# A two-helix minibinder against a Crp/Fnr family regulator from Ilyobacter

The surface covered by the binder was a long, largely hydrophobic helical face near the C-terminus of the target, together with neighbouring strands and loops. The target was a Crp/Fnr family transcriptional regulator from Ilyobacter, and the sequence used may represent one domain of it.

Target sequence: MIDKKVLDRIFEILPKTSLFGGISEEEIEYFAMLMEEVRYKEGDVIFSEGEPPGDSYLILDGKVDFLMLGEKLGTVKDGKLFGVVAPLGIQKQLSTAIAKTDITLAVIPKMALLKISEERQELFGKIMFNIARDLARNLILVKKILMEHMEWCKID

The binder had 67 residues, arranged as two helices joined by a loop.

Starting design: NSYRKTFETLQTVAGAYMMLSRIANELAKAEDDDDDDDDDRKRRRKIAKEALKMVDEAEKKLDAILQ

Here is the predicted structure of the unmutated complex.
């Protein structure tokens, strides 16, 4: 159960996150009531590549690094959601998530998304749409890196 | 129930995104290494081209959801 201070933090990070786009304050409060707060210290492992799928996480404060096969994929900060996509079609975590700083996370239990899908279908649709939009933005960044590499590889 | 299929599609795309992000980062790291020969550049350009095709496929899946 999320307390009032954590709910206030969620409202403070709204400009930094796409998760709550188009979602009313009542819907945000409902979603937040399904969350729990957890804290990690710099260097702590949140989950490891190869582990069974687990909960999803919204970063309330701090930064998280992602590694795959020992290589850093990137860093995300407050307002980013991670871990949401591992549970349903992939039987293991694809990356290791490590606290880059001390962090505070809102934990979205694995069953919370299922509960929303059953009880608040319109809200679930909004959450899925927001996640899709975030992935589309992330793919644009990956596309830019790949296109820049294609240009770098040209030999004149 | 229709949202479950949407969530499964997002999961597939997110898996692809993680792999593509790694490929992109590895290729970007290779740009800082000046000891590559022409065959290495040609191979890496081919990898980037195939990765871009996979990005296009993932974008099409997301467009279907975002319509």
């Amino acid at each position: 159960m999320i307390d009032k201070k954590v709910l206030d933090r969620i409202f403070e990070i709204l400009p930094k996150t796409s998760l709550f786009g188009g979602i009313s304050e009542e819907e945000i409060e409902y979603f937040a009531m399904l969350m729990e707060e957890v804290r990690y210290k710099e260097g702590d492992v949140i989950f490891s590549e190869g582990e069974p799928p687990g909960d999803s996480y919204l970063i309330l404060d701090g930064k998280v690094d992602f590694l795959m096969l020992g290589e850093k994929l990137g860093t995300v900060k407050d307002g980013k959601l991670f871990g949401v996509v591992a549970p349903l079609g992939i039987q293991k975590q694809l990356s290791t998530a490590i606290a880059k700083t001390d962090i505070t996370l809102a934990v979205i239990p694995k069953m919370a998304l299922l509960k929303i899908s059953e009880e608040r279908q319109e809200l679930f649709g909004k959450i899925m749409f927001n996640i899709a939009r975030d992935l589309a933005r992330n793919l644009i960044l990956v596309k830019k890196i790949l296109m820049e590499h294609m240009e770098w590889c040209k030999i004149d | 129930n229709s949202y479950r299929k949407t969530f499964e599609t997002l999961q597939t795309v997110a898996g692809a995104y993680m792999m593509l992000s790694r490929i992109a980062n590895e290729l970007a790291k290779a740009e800082d290494d000046d000891d590559d020969d022409d065959d290495d550049r040609k191979r890496r350009r081919k990898i980037a081209k195939e990765a871009l095709k996979m990005v296009d496929e993932a974008e099409k899946k997301l467009d279907a959801i975002l319509q």

In each round, a script made one or two substitutions in the best design so far. All structures, and whether binding rose or fell, were computational predictions that no measurement confirmed.

## The middle of the interface and its flanks

Round 1 introduced Y17P+R44Y, and the variant scored far below the starting design. Binder Tyr17, midway along helix 1, had rested against target Asn138, Leu139 and Val142, while Arg44 in helix 2 had met target His149 and Trp152. The variant could not be placed reliably on the target. Proline both removes the aromatic ring and disrupts a helix, which made it a plausible cause, although its effect was not separated from that of R44Y.

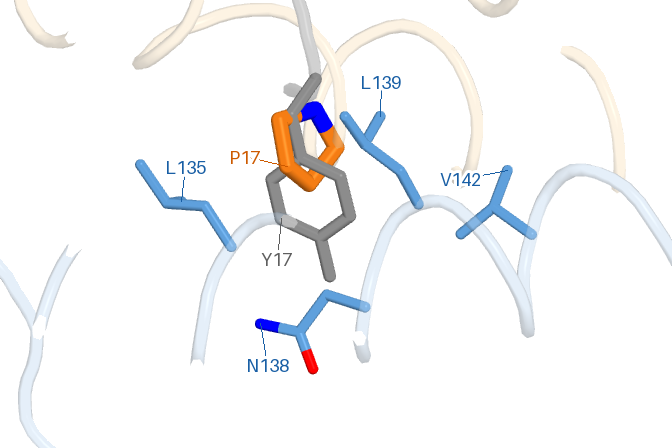
Y17P beside target Leu135, Asn138, Leu139 and Val142, with the old side chain in gray, the new one in orange and target residues in blue. Only one of the repeated predictions is pictured each time, with dashes for its possible hydrogen bonds; only those that persist from model to model count as bonds in the text.

With M18F+K49D in round 2, computed binding went down sharply. Binder Met18 in helix 1 had contacted the target's strand residues Met68 and Leu73, and Lys49 in helix 2 had lain against target Met150. No dependable bound structure emerged. A rigid ring may have fitted less readily than flexible methionine, and aspartate lacks the long aliphatic stem that lysine had offered.

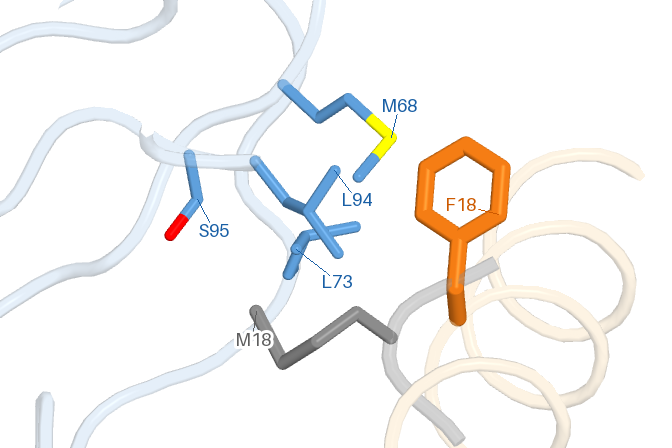
M18F, overlaid on the earlier pose, with target Met68, Leu73, Leu94 and Ser95.

## The target loop and the ends of the helices

The round 3 pair, Q11L+A30N, was expected to reduce affinity greatly. Binder Gln11 had hydrogen-bonded to the backbone of target Val85 and Gly89 and leaned on Leu88, Gly89 and Ile90 in that loop region. Binder Ala30, late in helix 1, had only grazed target Trp152. The variant's position was uncertain. Leucine keeps much of glutamine's bulk without its hydrogen bonding, and asparagine favors helices less than alanine, so either could have contributed.

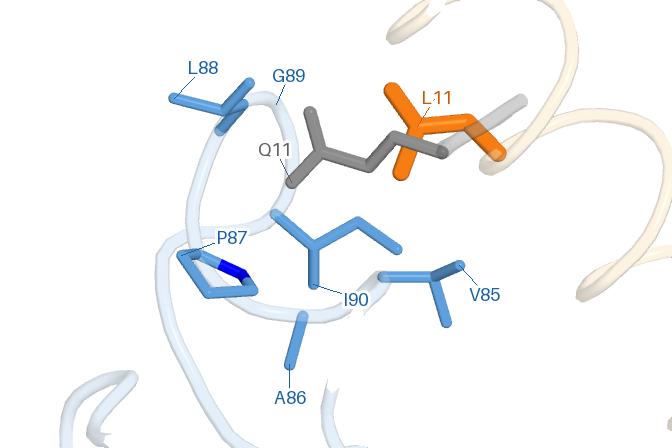
Q11L, overlaid on the earlier pose, with target residues Val85 through Ile90.

In round 4, D38N+I65K left the binder much less likely to bind, by the model. The two positions lay at opposite ends of helix 2, with Asp38 just reaching target Ile155 and Ile65 brushing target Phe129 and Ala132. Such marginal contacts did not explain why no clear binding mode remained, though a new charge beside nonpolar residues may have been unfavorable.

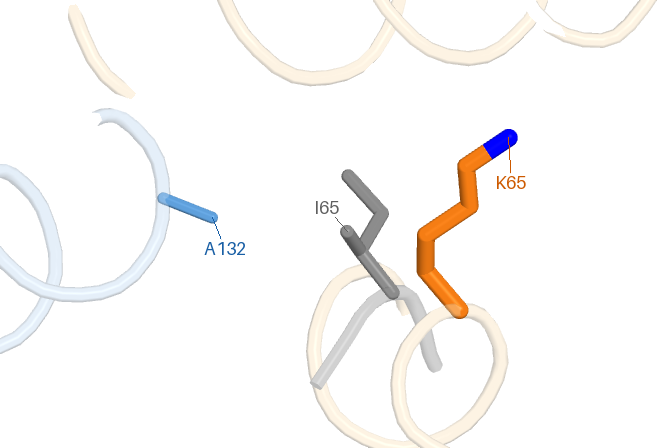
I65K, overlaid on the earlier pose, with target Ala132.

Round 5 tested V55A+L62A, which scored far below the starting design. In helix 2, Val55 had contacted target Lys143, and Leu62 had covered target Ala132, Leu135 and Ala136. The model found no convincing complex. Because alanine suits helices well, lost hydrophobic packing was a likelier explanation than a damaged helix, but the loss could not be assigned to one position.

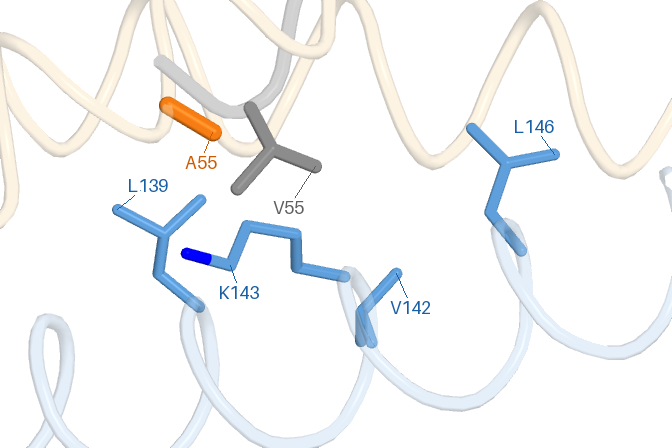
V55A with target Leu139, Val142, Lys143 and Leu146.

Round 6 brought Q11A+D33S, and computed binding went up. Binder Ala11 gave up glutamine's side-chain hydrogen bonds, but sat against target Val85 and Ile90 and made a backbone hydrogen bond to target Gln91. Binder Val13 gained contact with target Leu135, while binder Tyr3 lost target Gly125. Position 33, in the binder's loop, had no lasting target contact before or after.

A small side chain may have let helix 1 settle against the target loop in a way that glutamine and leucine did not. Removing a charge from the binder's very acidic connecting segment could also have helped. Both substitutions were carried forward in the new best design so far.

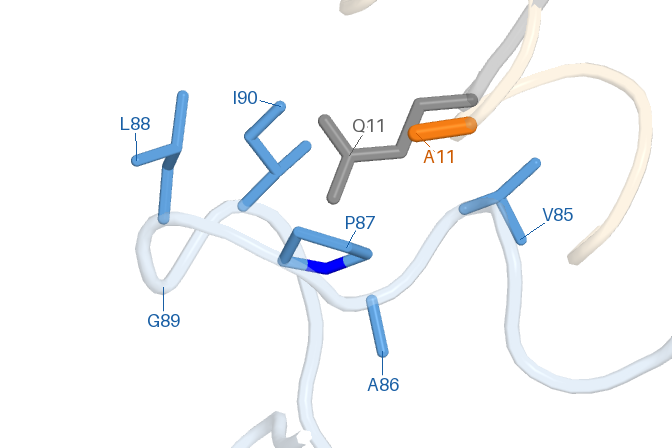
Q11A with target residues Val85 through Ile90.

In round 7, A11Q+E31R scored far below that design. The restored Gln11 did not recover its original hydrogen bonds and only skimmed target Leu88. At the end of helix 1, Glu31 had hydrogen-bonded to target His149 and contacted Trp152, whereas Arg31 kept only the tryptophan contact. Binder Arg44 lost target Trp152, and binder Tyr3 regained target Gly125. The result was consistent with a preference for Ala11, Glu31 or both.

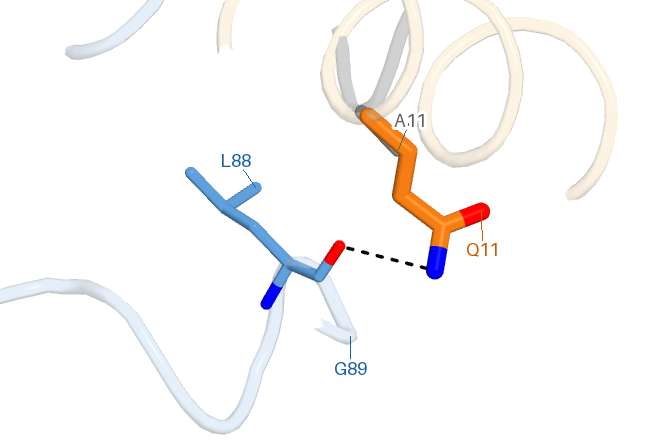
A11Q, with the earlier binder overlaid on the new pose, beside target Leu88 and Gly89.

## The target's strands and helical face

R22W+R45V, in round 8, was expected to reduce affinity substantially. Binder Arg22 in helix 1 had lain across target Met68, Leu69 and Leu73. Arg45 in helix 2 had contacted target Met150 and Cys153 and hydrogen-bonded to the Met150 backbone. The variant had no well-defined placement. Valine cannot supply that side-chain bond or match arginine's reach, and tryptophan may have been too bulky, but the two effects were not separated.

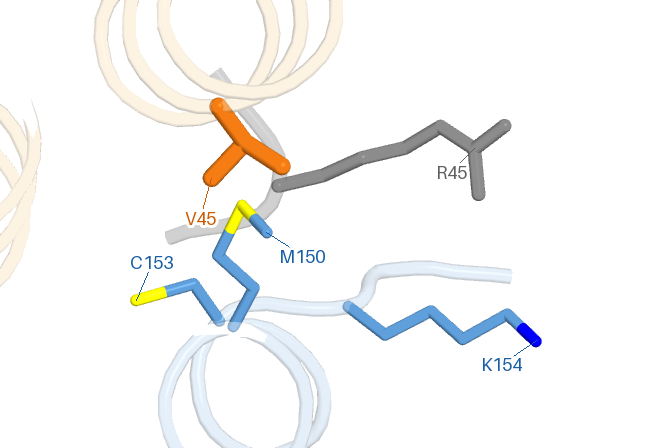
R45V with target Met150, Cys153 and Lys154.

After M18Y+A58K in round 9, computed binding fell steeply. Binder Met18 had contacted target Phe66 and Leu73, and Ala58 in helix 2 had faced target Leu139. Neither replacement held a stable contact, and the binder shifted. Its Lys5 and Thr6 moved onto target Phe129 and its Thr9 onto Ala132, while its Tyr3 lost target Phe124 and its Phe7 lost Leu113 and Met128. One or both of the larger, more polar side chains probably fitted poorly in the earlier arrangement.

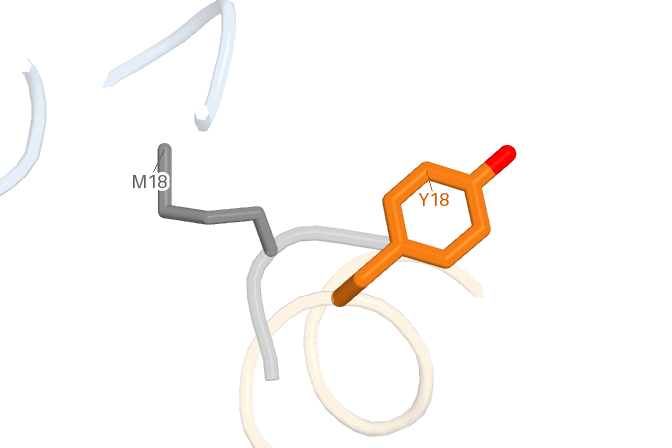
M18Y, with the earlier binder overlaid on the new pose and no target residue near enough to be drawn.

Round 10 made the single substitution L27I, and by the model the variant was far less likely to bind. Binder Leu27 in helix 1 had rested on target His149 and made a backbone hydrogen bond to it. With isoleucine, no reliable complex was predicted. The two side chains match in size and are both hydrophobic, so shape probably mattered: isoleucine branches next to the backbone, where it may have crowded this close approach.

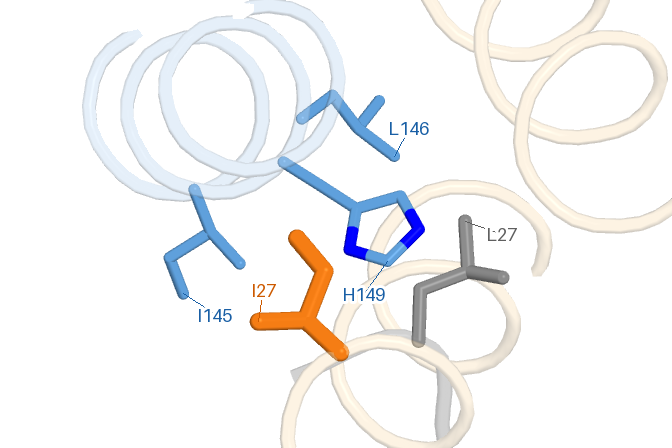
L27I, overlaid on the earlier pose, with target Ile145, Leu146 and His149.

The round 11 variant, S21M+L62K, scored far below the best design so far. Binder Ser21 in helix 1 had lightly touched target Leu73 and Val142, and binder Leu62 had occupied the nonpolar patch of target Ala132, Leu135 and Ala136. The new contacts could not be established. Burying lysine on that patch would probably be costly, and methionine may have overfilled the space around serine.

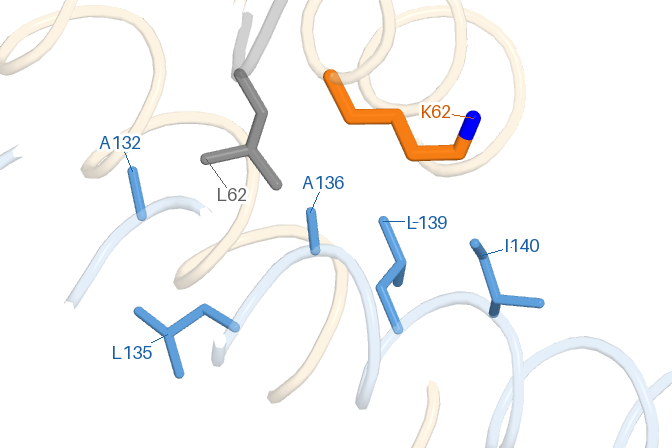
L62K with target Ala132, Leu135, Ala136, Leu139 and Ile140.

Round 12 tested L62W alone, and computed binding dropped markedly. Leucine's fit against target Ala132, Leu135 and Ala136 gave way to an uncertain placement of the whole binder, so hydrophobicity alone appeared insufficient. Together with the alanine and lysine variants, each of which had carried a second substitution, this suggested a site suited to a medium-sized aliphatic side chain.

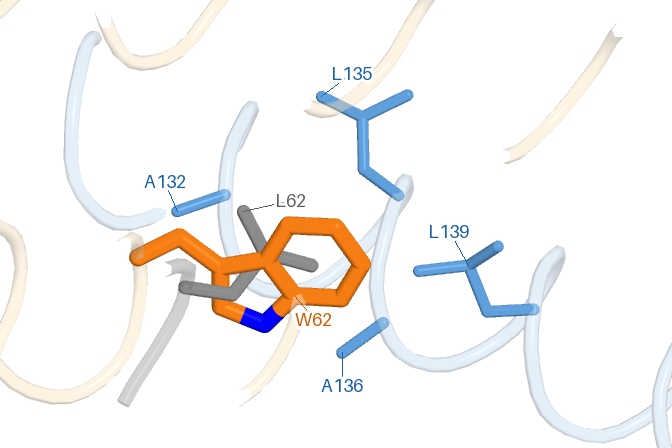
L62W, overlaid on the earlier pose, with target Ala132, Leu135, Ala136 and Leu139.

## The C-terminal end of the target

In round 13, L52M was expected to reduce affinity considerably. Binder Met52, in the middle of helix 2, kept leucine's contacts with target Lys143, Leu146 and Met147. The differences appeared in helix 1, where Leu10 lost target Met128, Ala24 lost target Leu146, and Leu27 lost its backbone hydrogen bond to target His149. Binder Met18 gained target Ser95. Leucine's branched shape may therefore have helped to seat both helices.

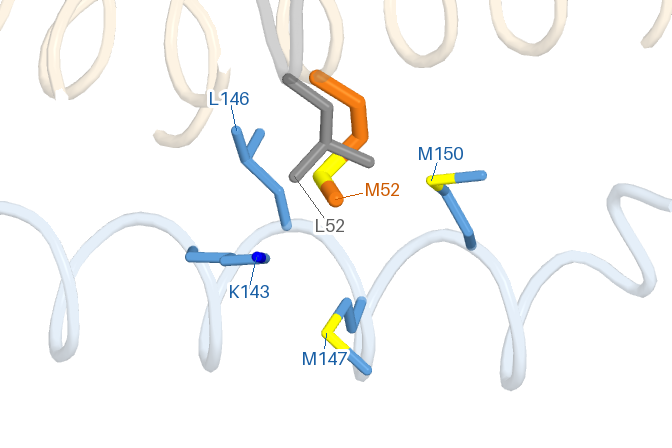
L52M with target Lys143, Leu146, Met147 and Met150.

K42L followed in round 14 and scored far below the best design so far. Binder Lys42, early in helix 2, had made only a glancing contact with target Ile155, yet the variant lacked a dependable bound position. The contacts did not account for this result.

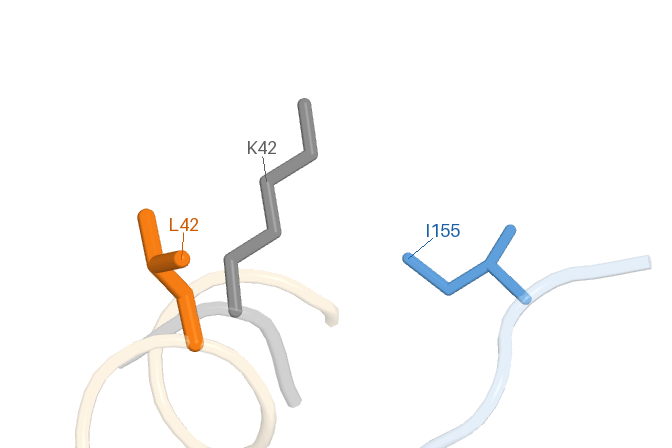
K42L, overlaid on the earlier pose, with target Ile155.

With A14M+L27R in round 15, the model rated the binder much less likely to bind. In helix 1, Ala14 had sat against target Leu135 and Leu27 against target His149. No settled arrangement was found for the variant. Methionine may have needed more room than position 14 offered, while arginine, like isoleucine earlier, may have failed to reproduce leucine's fit on the histidine.

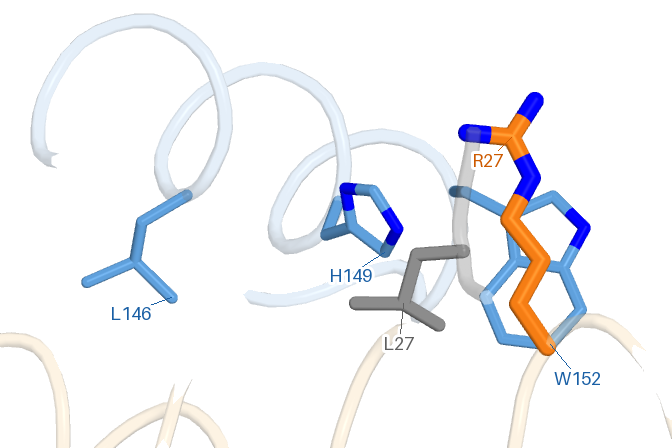
L27R with target Leu146, His149 and Trp152.

Round 16 combined R41L+R44Y, and computed binding went down by a wide margin. Both helix 2 arginines had contacted target Trp152, with Arg41 also hydrogen-bonding to its backbone and Arg44 reaching target His149. The resulting complex was poorly defined. Arginine can lie along an aromatic ring while donating hydrogen bonds, a combination that the more hydrophobic replacements may not have matched.

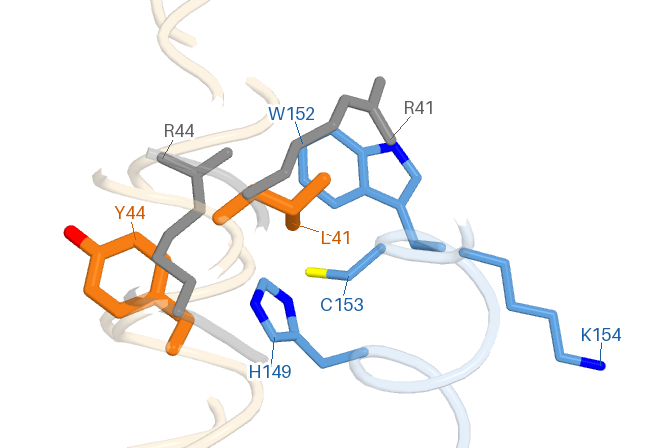
R41L+R44Y, overlaid on the earlier pose, with target His149, Trp152, Cys153 and Lys154.

## The rim of the interface

The round 17 substitutions, F7L+E31G, were expected to reduce affinity strongly. Near the start of helix 1, Phe7 had spanned target Leu88, Leu113 and Met128. At its other end, Glu31 had engaged target His149 and Trp152. The variant could not be positioned with confidence. Leucine may have underfilled the hydrophobic site, while glycine removed a hydrogen-bonding side chain and may have loosened the helix.

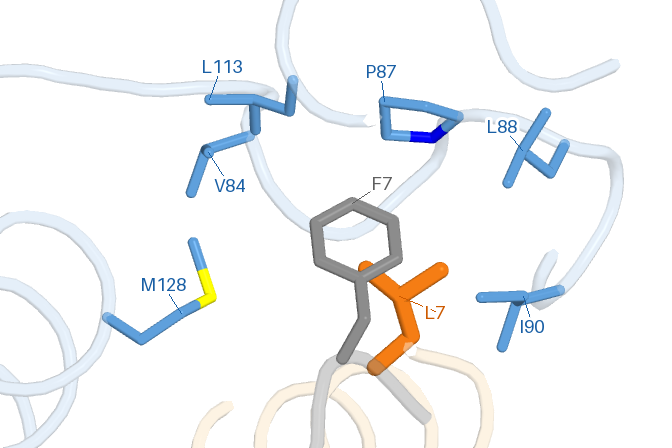
F7L, overlaid on the earlier pose, with target residues including Leu88, Ile90, Leu113 and Met128.

In round 18, R22Y scored above the best design so far. Binder Tyr22 retained arginine's contacts with target Met68, Leu69 and Leu73 and added Glu71. As the only substitution, it accounted for the gain. Its flat ring probably covered this mostly hydrophobic patch better than a flexible, charged chain. Tryptophan had been tried here only alongside R45V, so tolerance for a larger ring remained unresolved. R22Y was carried forward.

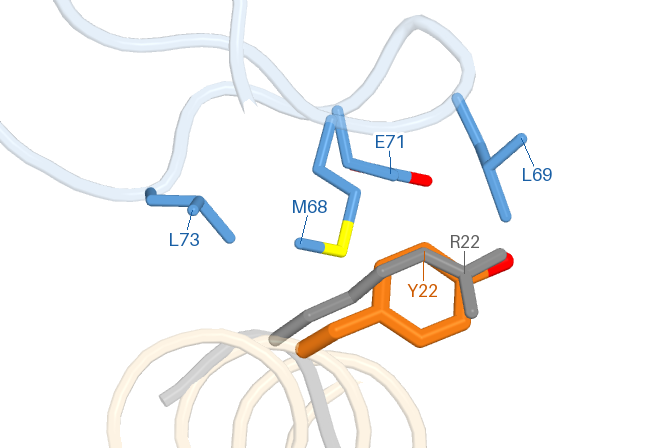
R22Y with target Met68, Leu69, Glu71 and Leu73.

Round 19 added Y3M+K49I to that design, and computed binding went down sharply. Binder Tyr3, at the start of helix 1, had contacted target Ser117, Gln121 and Phe124 and hydrogen-bonded to Gln121. Binder Lys49 had lain on target Met150. No trustworthy bound structure was obtained. Loss of the tyrosine's ring and hydroxyl offered one explanation, and isoleucine's shorter, branched shape another.

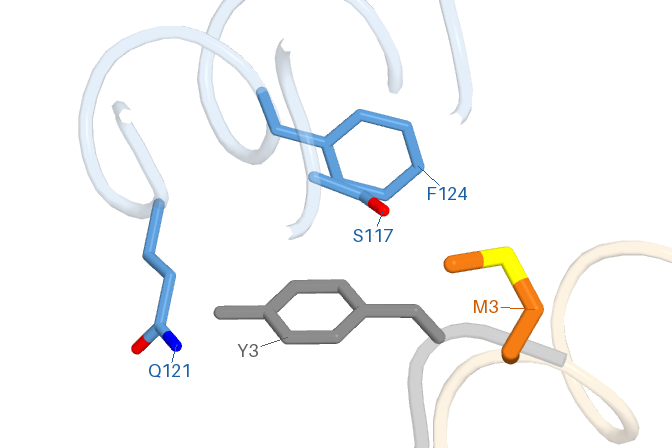
Y3M, overlaid on the earlier pose, with target Ser117, Gln121 and Phe124.

## The interface as a whole

The best design overall came from round 18 and carried Q11A+R22Y+D33S. It scored far above the starting design, and its interface was predicted with confidence.

Final design: NSYRKTFETLATVAGAYMMLSYIANELAKAEDSDDDDDDDRKRRRKIAKEALKMVDEAEKKLDAILQ

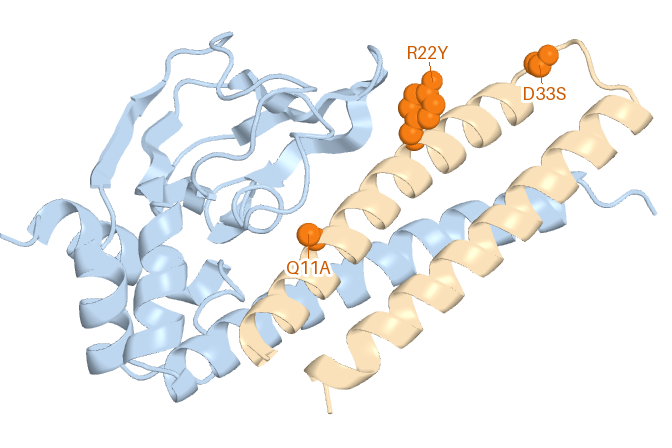
The final complex, with the target in pale blue, the binder in pale orange and side chains that differ from the starting design as orange spheres.

The predictions favored a closely fitted hydrophobic strip along the target's helical face. Single substitutions gave the clearest support for three binder leucines: Leu27 on target His149, Leu52 on target Lys143, Leu146 and Met147, and Leu62 on target Ala132, Leu135 and Ala136. They also favored tyrosine over arginine at binder position 22, against the target's strands. A small Ala11 beside the target loop was favored together with Ser33 in the binder's own loop.

Paired substitutions gave less direct support for keeping the binder's aromatic Tyr3, Phe7 and Tyr17, its flexible Met18, and small residues at positions 14, 21 and 58. The same held for its long, charged Glu31, Arg41, Arg44, Arg45 and Lys49 around target His149 to Cys153. The predictions argued against proline or glycine within helix 1, lysine facing nonpolar patches, and extra bulk at close contacts. Even conservative exchanges, such as L27I and L52M, were strongly disfavored.